# Side-chain replacements in a nanobody against a bacterial AIG2-like protein

## The starting interface

The starting design was a 112-residue nanobody (VHH) modelled against a bacterial gamma-glutamylcyclotransferase AIG2-like domain-containing protein, where it lay across two helical segments and neighbouring loops. All structures and binding changes described here were computed predictions, not experimental observations.

Target sequence: MQRLFVYGSLGPGRPNEHLMQKIGGQWQAASLRGRLLEKGWGAGMGFPGLAIDADGEEIHGHVFVSDRLAEHWPALDEFEGSEYRRVATRVTLADGAQVDAYVYALRD

Starting design: EVQLVESGGGLVQAGGSLRLSCVASGITSGLDRMAWYRQPPGNERDWVATIVRSYEFEADSVKGRFTVSRDNAKNTLYLQMNSLEPEDTATYYCWDMKRMIWGQGTLVTVSS

In silico complex, binder last:
Amino acid sequence: MQRLFVYGSLGPGRPNEHLMQKIGGQWQAASLRGRLLEKGWGAGMGFPGLAIDADGEEIHGHVFVSDRLAEHWPALDEFEGSEYRRVATRVTLADGAQVDAYVYALRD
Amino acid sequence: EVQLVESGGGLVQAGGSLRLSCVASGITSGLDRMAWYRQPPGNERDWVATIVRSYEFEADSVKGRFTVSRDNAKNTLYLQMNSLEPEDTATYYCWDMKRMIWGQGTLVTVSS
């Protein structure tokens, strides 16, 4: 899968975007259903963690699309750390299309 | 309070080397997600290198010349700069990606 939904500090214009810029890819506005919780290492800095929840609220972010994600998943997993896990989900693009993407969601 | 203090900057001839240090104080969990940036005179800060636990990344402009490393026992991030060029002249800053804090910077001047 060549897509990562980003809702935190890695996003466009956000403090850690340089890591995604080094990977190289394209951003598309997107959303998914879930809850943003005051958990995870970024929460105190204004970057709450995601719990995926089909009955939750609309969480706006961006999908990063890149053929190079496959070679960088281990580094991204290490960046997010043990408080998160990479999971497959469906996200809604700005035009209403639904696509498969990974997301880093809070670990139970 | 967490603080980052860079050191090791100075004047160096083109082709020379410098090793920058960034010492963190007030932390208890180490320097797992760190980066170096630089701000050339009159320009914006540019990303230089990143270390995420065991993974290291460098900007194309410094690849093969600069190496990022850390010593968590000393709470210190390093930037080894080799084969320096006048274009490397900048104030160098460390960035804690997790805590989202900057150091105060150390000036590197490379003369031809």
């Amino acid at each position: 899968m060549q897509r990562l939904f980003v809702y935190g500090s890695l996003g466009p214009g956000r403090p850690n975007e340089h890591l995604m810029q080094k990977i190289g890819g394209q951003w598309q506005a997107a959303s998914l259903r879930g809850r943003l919780l005051e958990k995870g290492w970024g929460a105190g800095m204004g970057f709450p963690g995601l719990a995926i929840d089909a009955d939750g609220e609309e969480i706006h972010g961006h999908v990063f699309v890149s053929d190079r994600l496959a070679e960088h998943w281990p580094a991204l997993d290490e960046f997010e750390g043990s408080e998160y896990r990479r999971v497959a989900t469906r996200v809604t693009l700005a035009d209403g299309a639904q696509v498969d993407a990974y997301v880093y969601a809070l670990r139970d | 309070e967490v603080q980052l203090v860079e050191s090791g900057g100075g004047l160096v001839q083109a082709g020379g080397s410098l090793r920058l240090s960034c010492v963190a104080s007030g932390i208890t969990s180490g320097l797992d997600r760190m980066a170096w940036y630089r701000q050339p005179p009159g320009n914006e800060r540019d990303w230089v290198a990143t270390i995420v636990r065991s993974y290291e990344f460098e900007a194309d402009s410094v690849k093969g010349r600069f190496t990022v490393s850390r010593d968590n026992a000393k709470n210190t991030l390093y930037l080894q700069m080799n084969s320096l060029e006048p274009e490397d002249t900048a104030t160098y800053y460390c960035w804690d990606m997790k805590r989202m804090i900057w150091g105060q910077g150390t000036l590197v001047t490379v003369s031809s």

Numbering is sequential along each chain and follows no antibody scheme. The binder's CDR2 covered the helices, with Val52, Arg53, Tyr55 and Phe57 spread over target Leu19, Lys22 and the stretch from His72 to Phe79. Binder Tyr37 and Thr50 hydrogen-bonded to target His18, while framework Trp47 and Asp60 engaged target Lys22. Arg33 of CDR1 met target Phe79, and CDR3 reached the target loops carrying Pro15, Asn16, Trp41, Met45 and Phe47.

Each round modified the best design so far, termed the template, and was compared with it.

## CDR3 and CDR1 around target Phe79

Round 1 tested Met97→Glu. Benchmarked against the template, the variant ranked far lower for predicted binding. Met97 of CDR3 had packed against target Asn16, His18 and Phe79, its backbone hydrogen-bonded to Asn16. The variant could not be placed reliably on the target, but partly burying a carboxylate in place of a hydrophobic chain was a plausible cost.

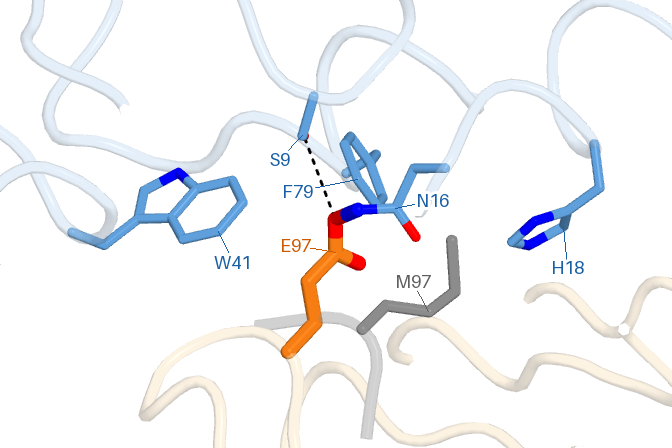
Met97→Glu beside target Ser9, Asn16, His18, Trp41 and Phe79, with the old side chain gray, the new one orange and target residues blue. Each close-up shows one of several predicted models, with close polar atoms joined by dashes; the text follows the consensus of the predictions, so the two can differ.

Following Ser54→Tyr + Met97→Asn in round 2, the binder was predicted to bind much more weakly. Ser54 of CDR2 had made no lasting contact, and no dependable pose emerged for the variant. A short, polar asparagine may have been a poor substitute for methionine against target Phe79, although the new tyrosine could also have contributed.

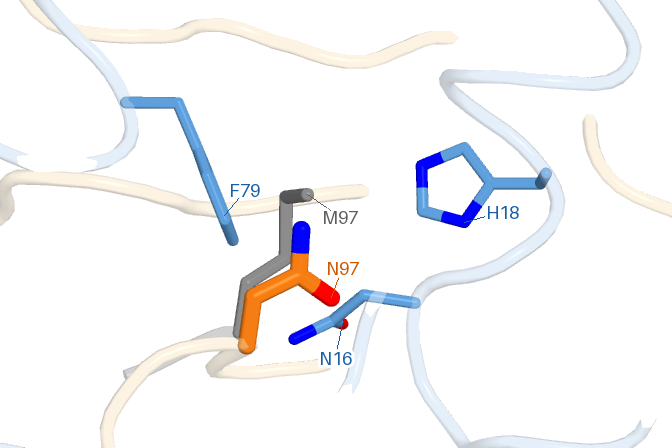
Met97→Asn, with the variant laid onto the earlier design's pose, near target Asn16, His18 and Phe79.

For the Arg33→Tyr variant of round 3, computed binding improved greatly, and it became the template. Arginine had rested on target Phe79 and hydrogen-bonded to its backbone. Tyrosine kept only the packing, while binder Lys98 gained both packing on Phe79 and a hydrogen bond to its backbone. An aromatic ring probably suited the target's phenyl group better than a flexible, charged chain did.

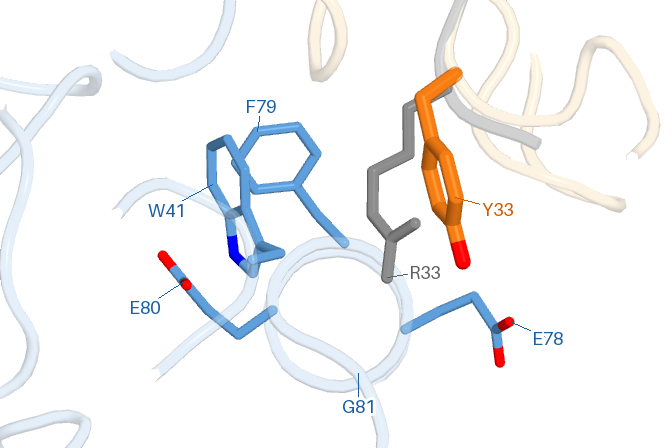
Arg33→Tyr with target Trp41 and the segment from Glu78 to Gly81.

## The helical face and the Met45 loop

Round 4 introduced Tyr55→Val + Arg99→Ile, which ranked far below the template in predicted binding. Tyr55 of CDR2 had covered target Pro74, Ala75 and Glu78, whereas Arg99 of CDR3 only grazed target Met45. The variant's position on the target was uncertain. Loss of the broad ring seemed the likelier cause, but the replacements were not separated.

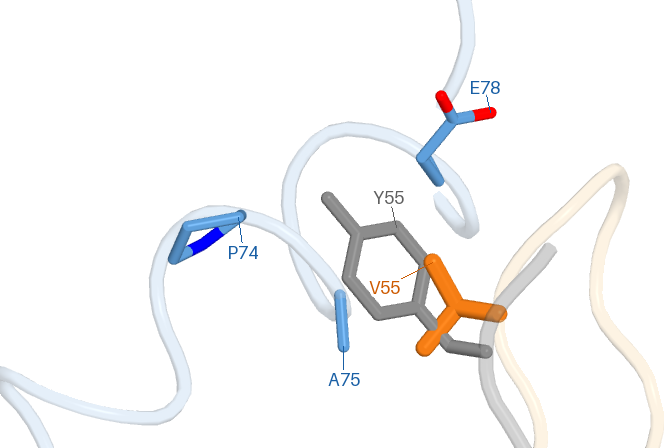
Tyr55→Val opposite target Pro74, Ala75 and Glu78.

After Tyr33→Lys + Tyr55→Phe in round 5, modelled binding was much weaker. Binder Phe55 retained the tyrosine's contacts. Lys33 touched target Trp41 and Phe79 and hydrogen-bonded to the Phe79 backbone, while binder Lys98 lost its hold on that residue. This resembled the starting arrangement and pointed to position 33, without excluding a role for the hydroxyl removed at 55.

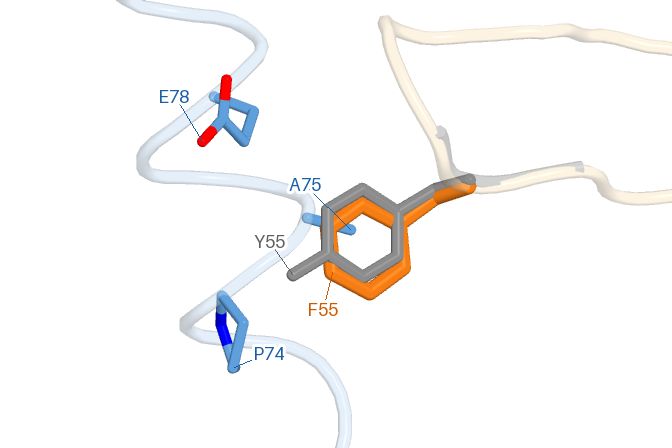
Tyr55→Phe alongside target Pro74, Ala75 and Glu78.

For the Arg53→Lys + Phe57→Leu variant of round 6, predicted binding deteriorated. Lys53 still lay against target Glu78 but lacked the salt bridge that arginine made in the template. Binder Phe57 had spanned target Leu19, Lys22 and Ala75, of which leucine reached only Lys22. The smaller side chain apparently could not bridge the two helices.

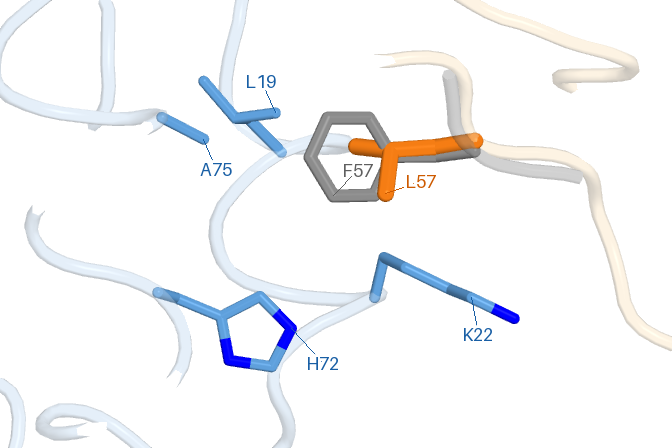
Phe57→Leu among target Leu19, Lys22, His72 and Ala75.

Round 7 made Arg99→Leu + Met100→Ala in CDR3, and the variant ranked far lower than the template for computed binding. Leu99 made no steady contact. Met100 had lain across target Trp41, Met45 and Phe47, but alanine touched only Met45, and binder Lys98 also stopped packing against target Phe79. Uncovering the hydrophobic loop patch was a likely contributor.

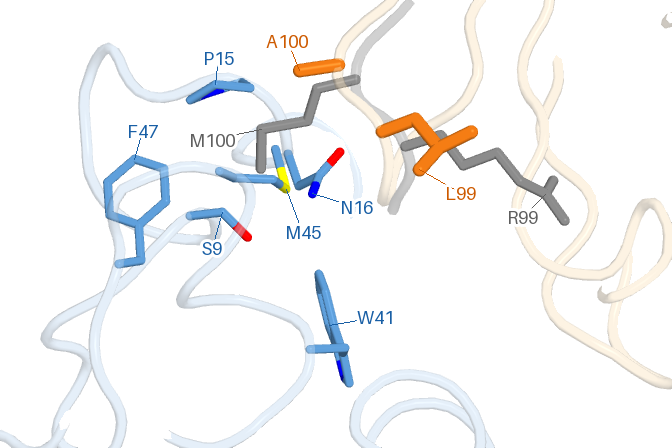
Arg99→Leu + Met100→Ala with target residues including Pro15, Trp41, Met45 and Phe47.

Following Arg53→Thr + Phe57→Met in round 8, the binder was expected to bind much more weakly. The pair removed both the charge that paired with target Glu78 and the ring that lay between target Leu19, Lys22 and Ala75. With no trustworthy model of the complex, neither loss could be singled out.

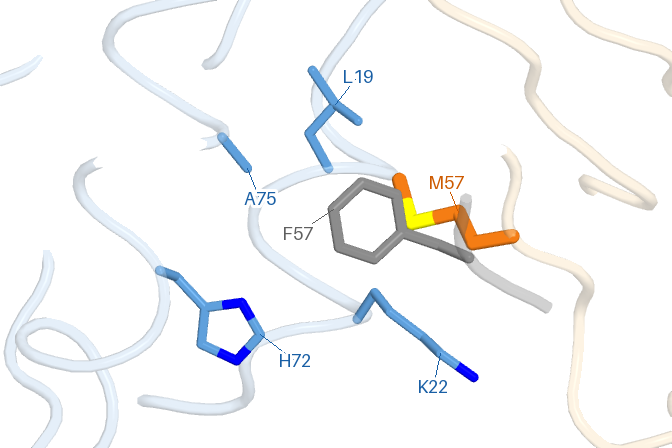
Phe57→Met near target Leu19, Lys22, His72 and Ala75.

## CDR2 beside target Glu78

For Arg53→Lys alone, in round 9, predicted binding persisted about unchanged, and the template kept its arginine. This time lysine preserved both the packing and the salt bridge with target Glu78, so either positive side chain appeared adequate. By inference, the decline in round 6 owed more to Phe57→Leu.

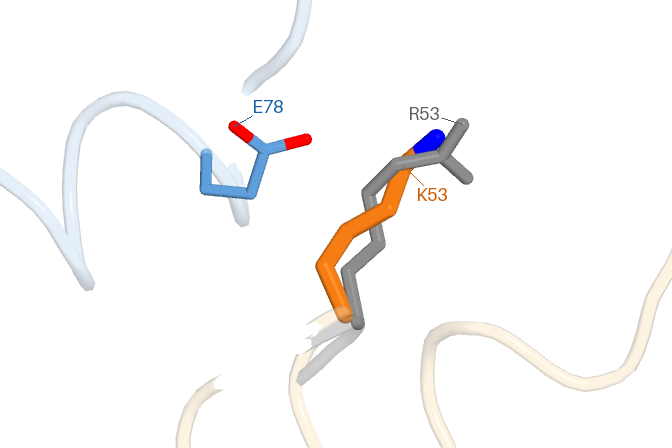
Arg53→Lys next to target Glu78.

Round 10 combined Val52→Arg + Arg53→Tyr. Against the template, this variant ranked far lower for modelled binding. Val52 had packed against target Glu78 and Phe79, and the variant found no convincing placement. A long, charged residue may have crowded the valine's site, while tyrosine could not supply the salt bridge at 53.

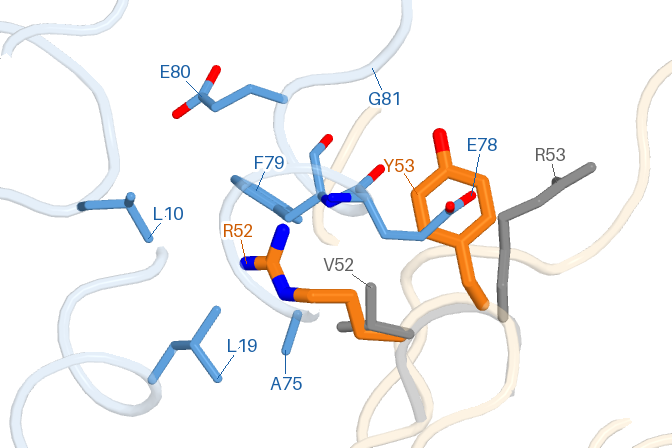
Val52→Arg + Arg53→Tyr, laid onto the earlier design's pose, with target residues including Leu19, Ala75, Glu78 and Phe79.

Following Val52→Ile in round 11, the binder was predicted to bind more strongly, and the replacement was carried forward. Isoleucine maintained the contacts with target Glu78 and Phe79 and also reached Leu19. Its extra carbon probably filled a small hydrophobic space while preserving the branched shape of valine.

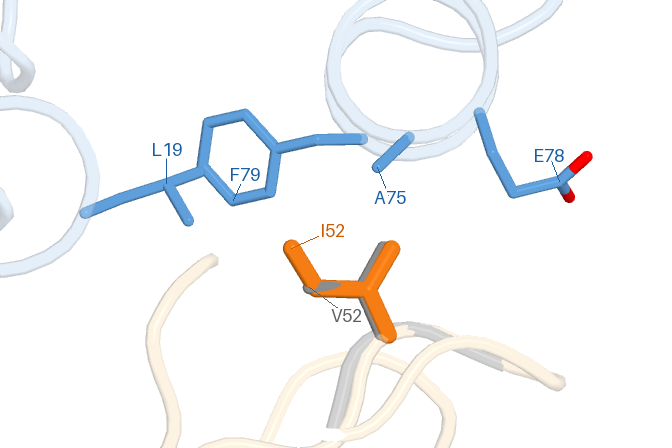
Val52→Ile among target Leu19, Ala75, Glu78 and Phe79.

## The Lys22 and Trp41 flanks of the site

For the Glu58→Asp + Lys98→Arg variant of round 12, computed binding improved, and both replacements entered the template. Binder position 58 kept its backbone hydrogen bond to target Lys22. Arg98 stayed on target Trp41 but gave up the lysine's contacts with Phe79. Binder Tyr55 also left target Glu78, and binder Met100 left Trp41. These contacts did not explain the gain, and neither replacement could be credited alone.

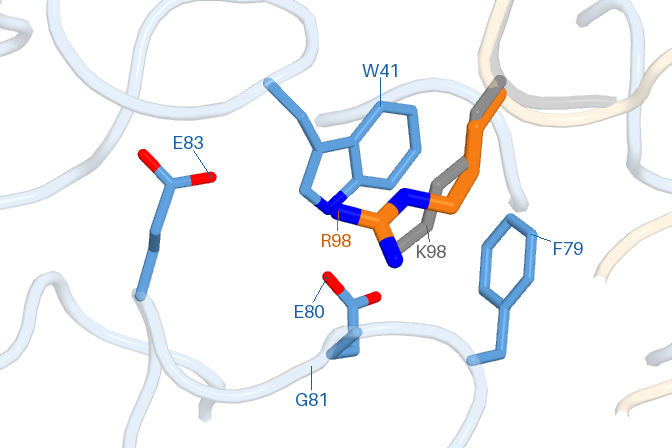
Lys98→Arg with target Trp41, Phe79, Glu80, Gly81 and Glu83.

Round 13 tested Phe57→Ser, which ranked below the new template for predicted binding. The ring had contacted target Leu19, Lys22, His72 and Ala75, whereas serine retained only Lys22. New packing of binder Tyr55 on target Glu78, and of binder Met97 on target Leu19, evidently did not compensate. As with leucine, the side chain seemed too small to join the helices.

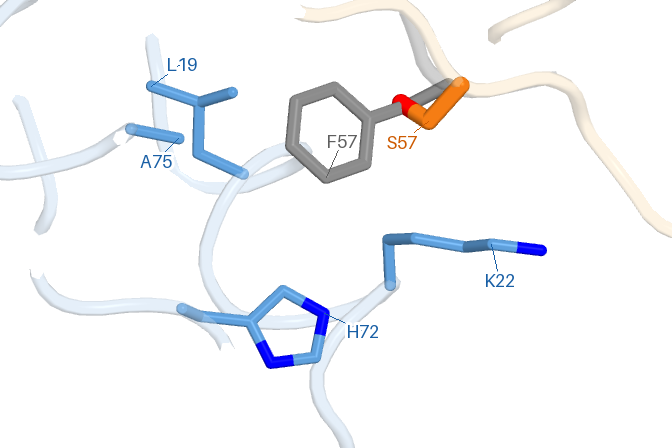
Phe57→Ser facing target Leu19, Lys22, His72 and Ala75.

After Tyr33→Met + Arg98→Ala in round 14, modelled binding was much weaker. Binder position 33 exchanged target Glu78 for Trp41 while keeping Phe79, and Ala98 still touched Trp41. Binder Tyr55 and Met100 gained contacts with target Glu78 and Pro15, respectively. The contacts thus offered little explanation, although the result was consistent with a preference for a ring at 33, a long side chain at 98, or both.

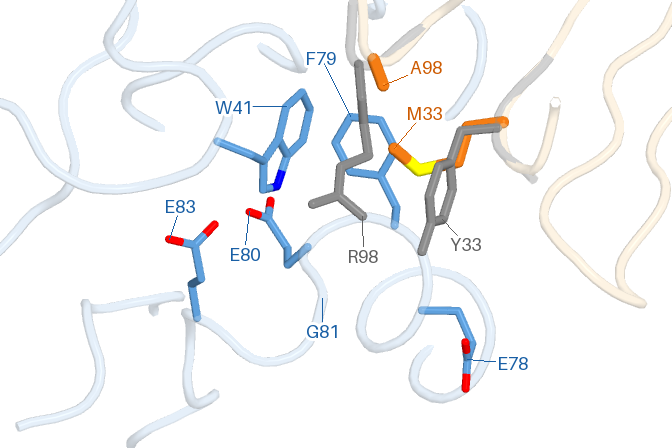
Tyr33→Met + Arg98→Ala with target residues including Trp41, Glu78 and Phe79.

For the Met100→Val variant of round 15, predicted binding deteriorated sharply. Valine kept target Met45 and picked up Pro15 but no longer reached Phe47, while binder Tyr55 regained target Glu78. Alanine had also lost Phe47 in round 7, suggesting that this position needed methionine's length as well as its hydrophobicity.

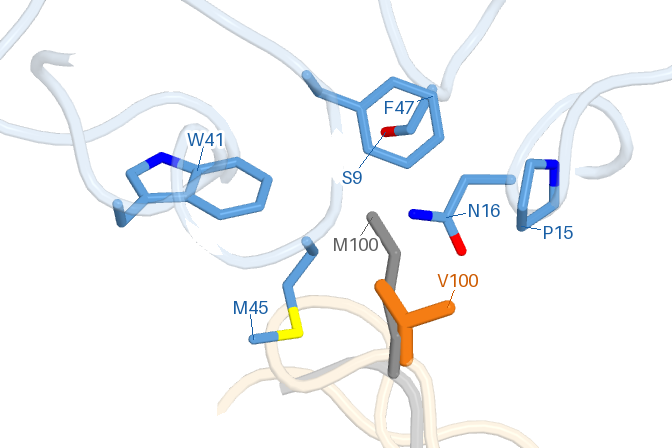
Met100→Val with target residues including Pro15, Trp41, Met45 and Phe47.

## Target His18 and the Pro74–Glu78 helix

Round 16 introduced Thr50→His + Met97→His, and the variant ranked far below the template for computed binding. His50 touched target Leu19 instead of hydrogen-bonding to His18. His97 also traded target His18 for Leu19, while adding a hydrogen bond to Asn16. Binder Phe57 lost Leu19, although binder Tyr33, Tyr55 and Met100 gained contacts. The two imidazoles may have disrupted the fit around target His18, outweighing those additions.

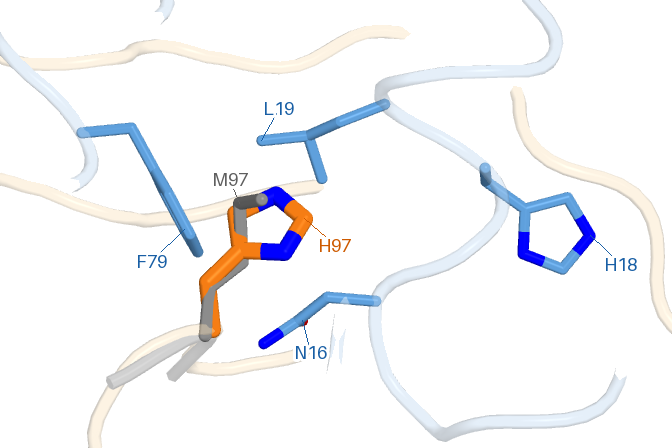
Met97→His beside target Asn16, His18, Leu19 and Phe79.

Following Tyr55→Ser in round 17, the binder was expected to bind much more weakly. Tyrosine had rested on target Pro74 and Ala75, whereas serine merely brushed Ala75 and Glu78. Binder Ser54 gained a hydrogen bond to target Glu78, and Arg53 lost its salt bridge there. Retaining a hydroxyl without the ring apparently left this nonpolar surface poorly covered.

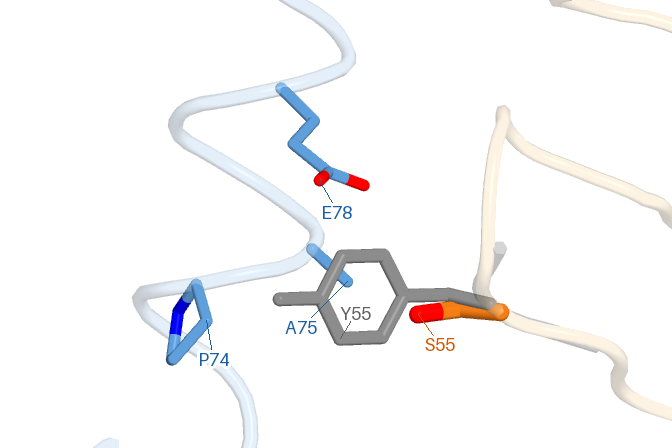
Tyr55→Ser near target Pro74, Ala75 and Glu78.

For the Tyr55→Lys variant of round 18, modelled binding deteriorated greatly. Lysine contacted target Ala75 but not Pro74, and formed no salt bridge with nearby Glu78. Together with the valine and serine variants, this suggested that a flat ring mattered more here than length or complementary charge.

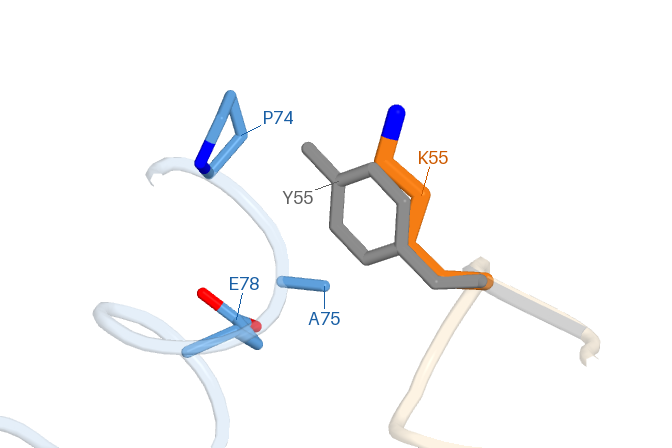
Tyr55→Lys opposite target Pro74, Ala75 and Glu78.

Round 19 tested Arg53→Lys + Asp58→Lys. The variant ranked about equally with the template for predicted binding and was not adopted. Lys53 maintained the packing and salt bridge with target Glu78. Position 58 still bonded to target Lys22 through its own backbone, which probably explained its tolerance of a reversed charge.

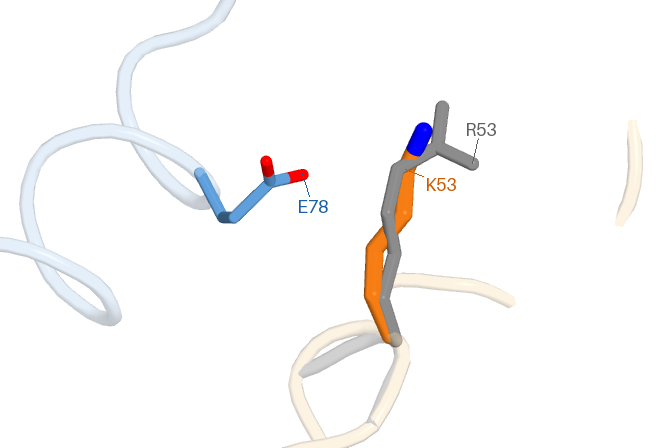
Arg53→Lys shown with target Glu78.

## The complete interface

The best design was that of round 12, carrying Arg33→Tyr + Val52→Ile + Glu58→Asp + Lys98→Arg. It ranked far above the starting design for predicted binding, and its interface was modelled with confidence.

Final design: EVQLVESGGGLVQAGGSLRLSCVASGITSGLDYMAWYRQPPGNERDWVATIIRSYEFDADSVKGRFTVSRDNAKNTLYLQMNSLEPEDTATYYCWDMRRMIWGQGTLVTVSS

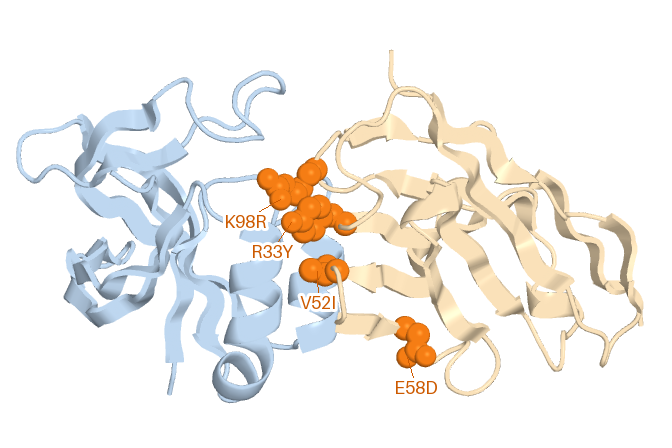
The whole final complex, with the target pale blue, the binder pale orange and the side chains that differ from the start as orange spheres.

The predictions favored aromatic and hydrophobic coverage of the target's helices. On the binder, this meant tyrosine at 33 against target Phe79, isoleucine at 52 reaching target Leu19, tyrosine at 55 over target Pro74 and Ala75, and phenylalanine at 57 spanning both helices. In CDR3, they favored methionine at 97 against target Asn16, His18 and Phe79, and methionine at 100 extending to target Met45 and Phe47.

The charged positions allowed more latitude. Either arginine or lysine served at binder position 53 opposite target Glu78, and position 58 tolerated either charge. Arginine at 98, against target Trp41, was favored in combination with Asp58 but was never tested alone. Binder Tyr37, Trp47, Asp60 and Trp95 contacted the target in both the starting and final designs and were never varied, so their preferences remained unknown.

The predictions argued against replacing the rings at binder positions 33, 55 and 57 with non-aromatic side chains, shortening Met100, or placing glutamate at 97. Paired replacements gave less direct warnings against other polar residues at 97, histidine at 50, arginine at 52 and loss of the positive charge at 53.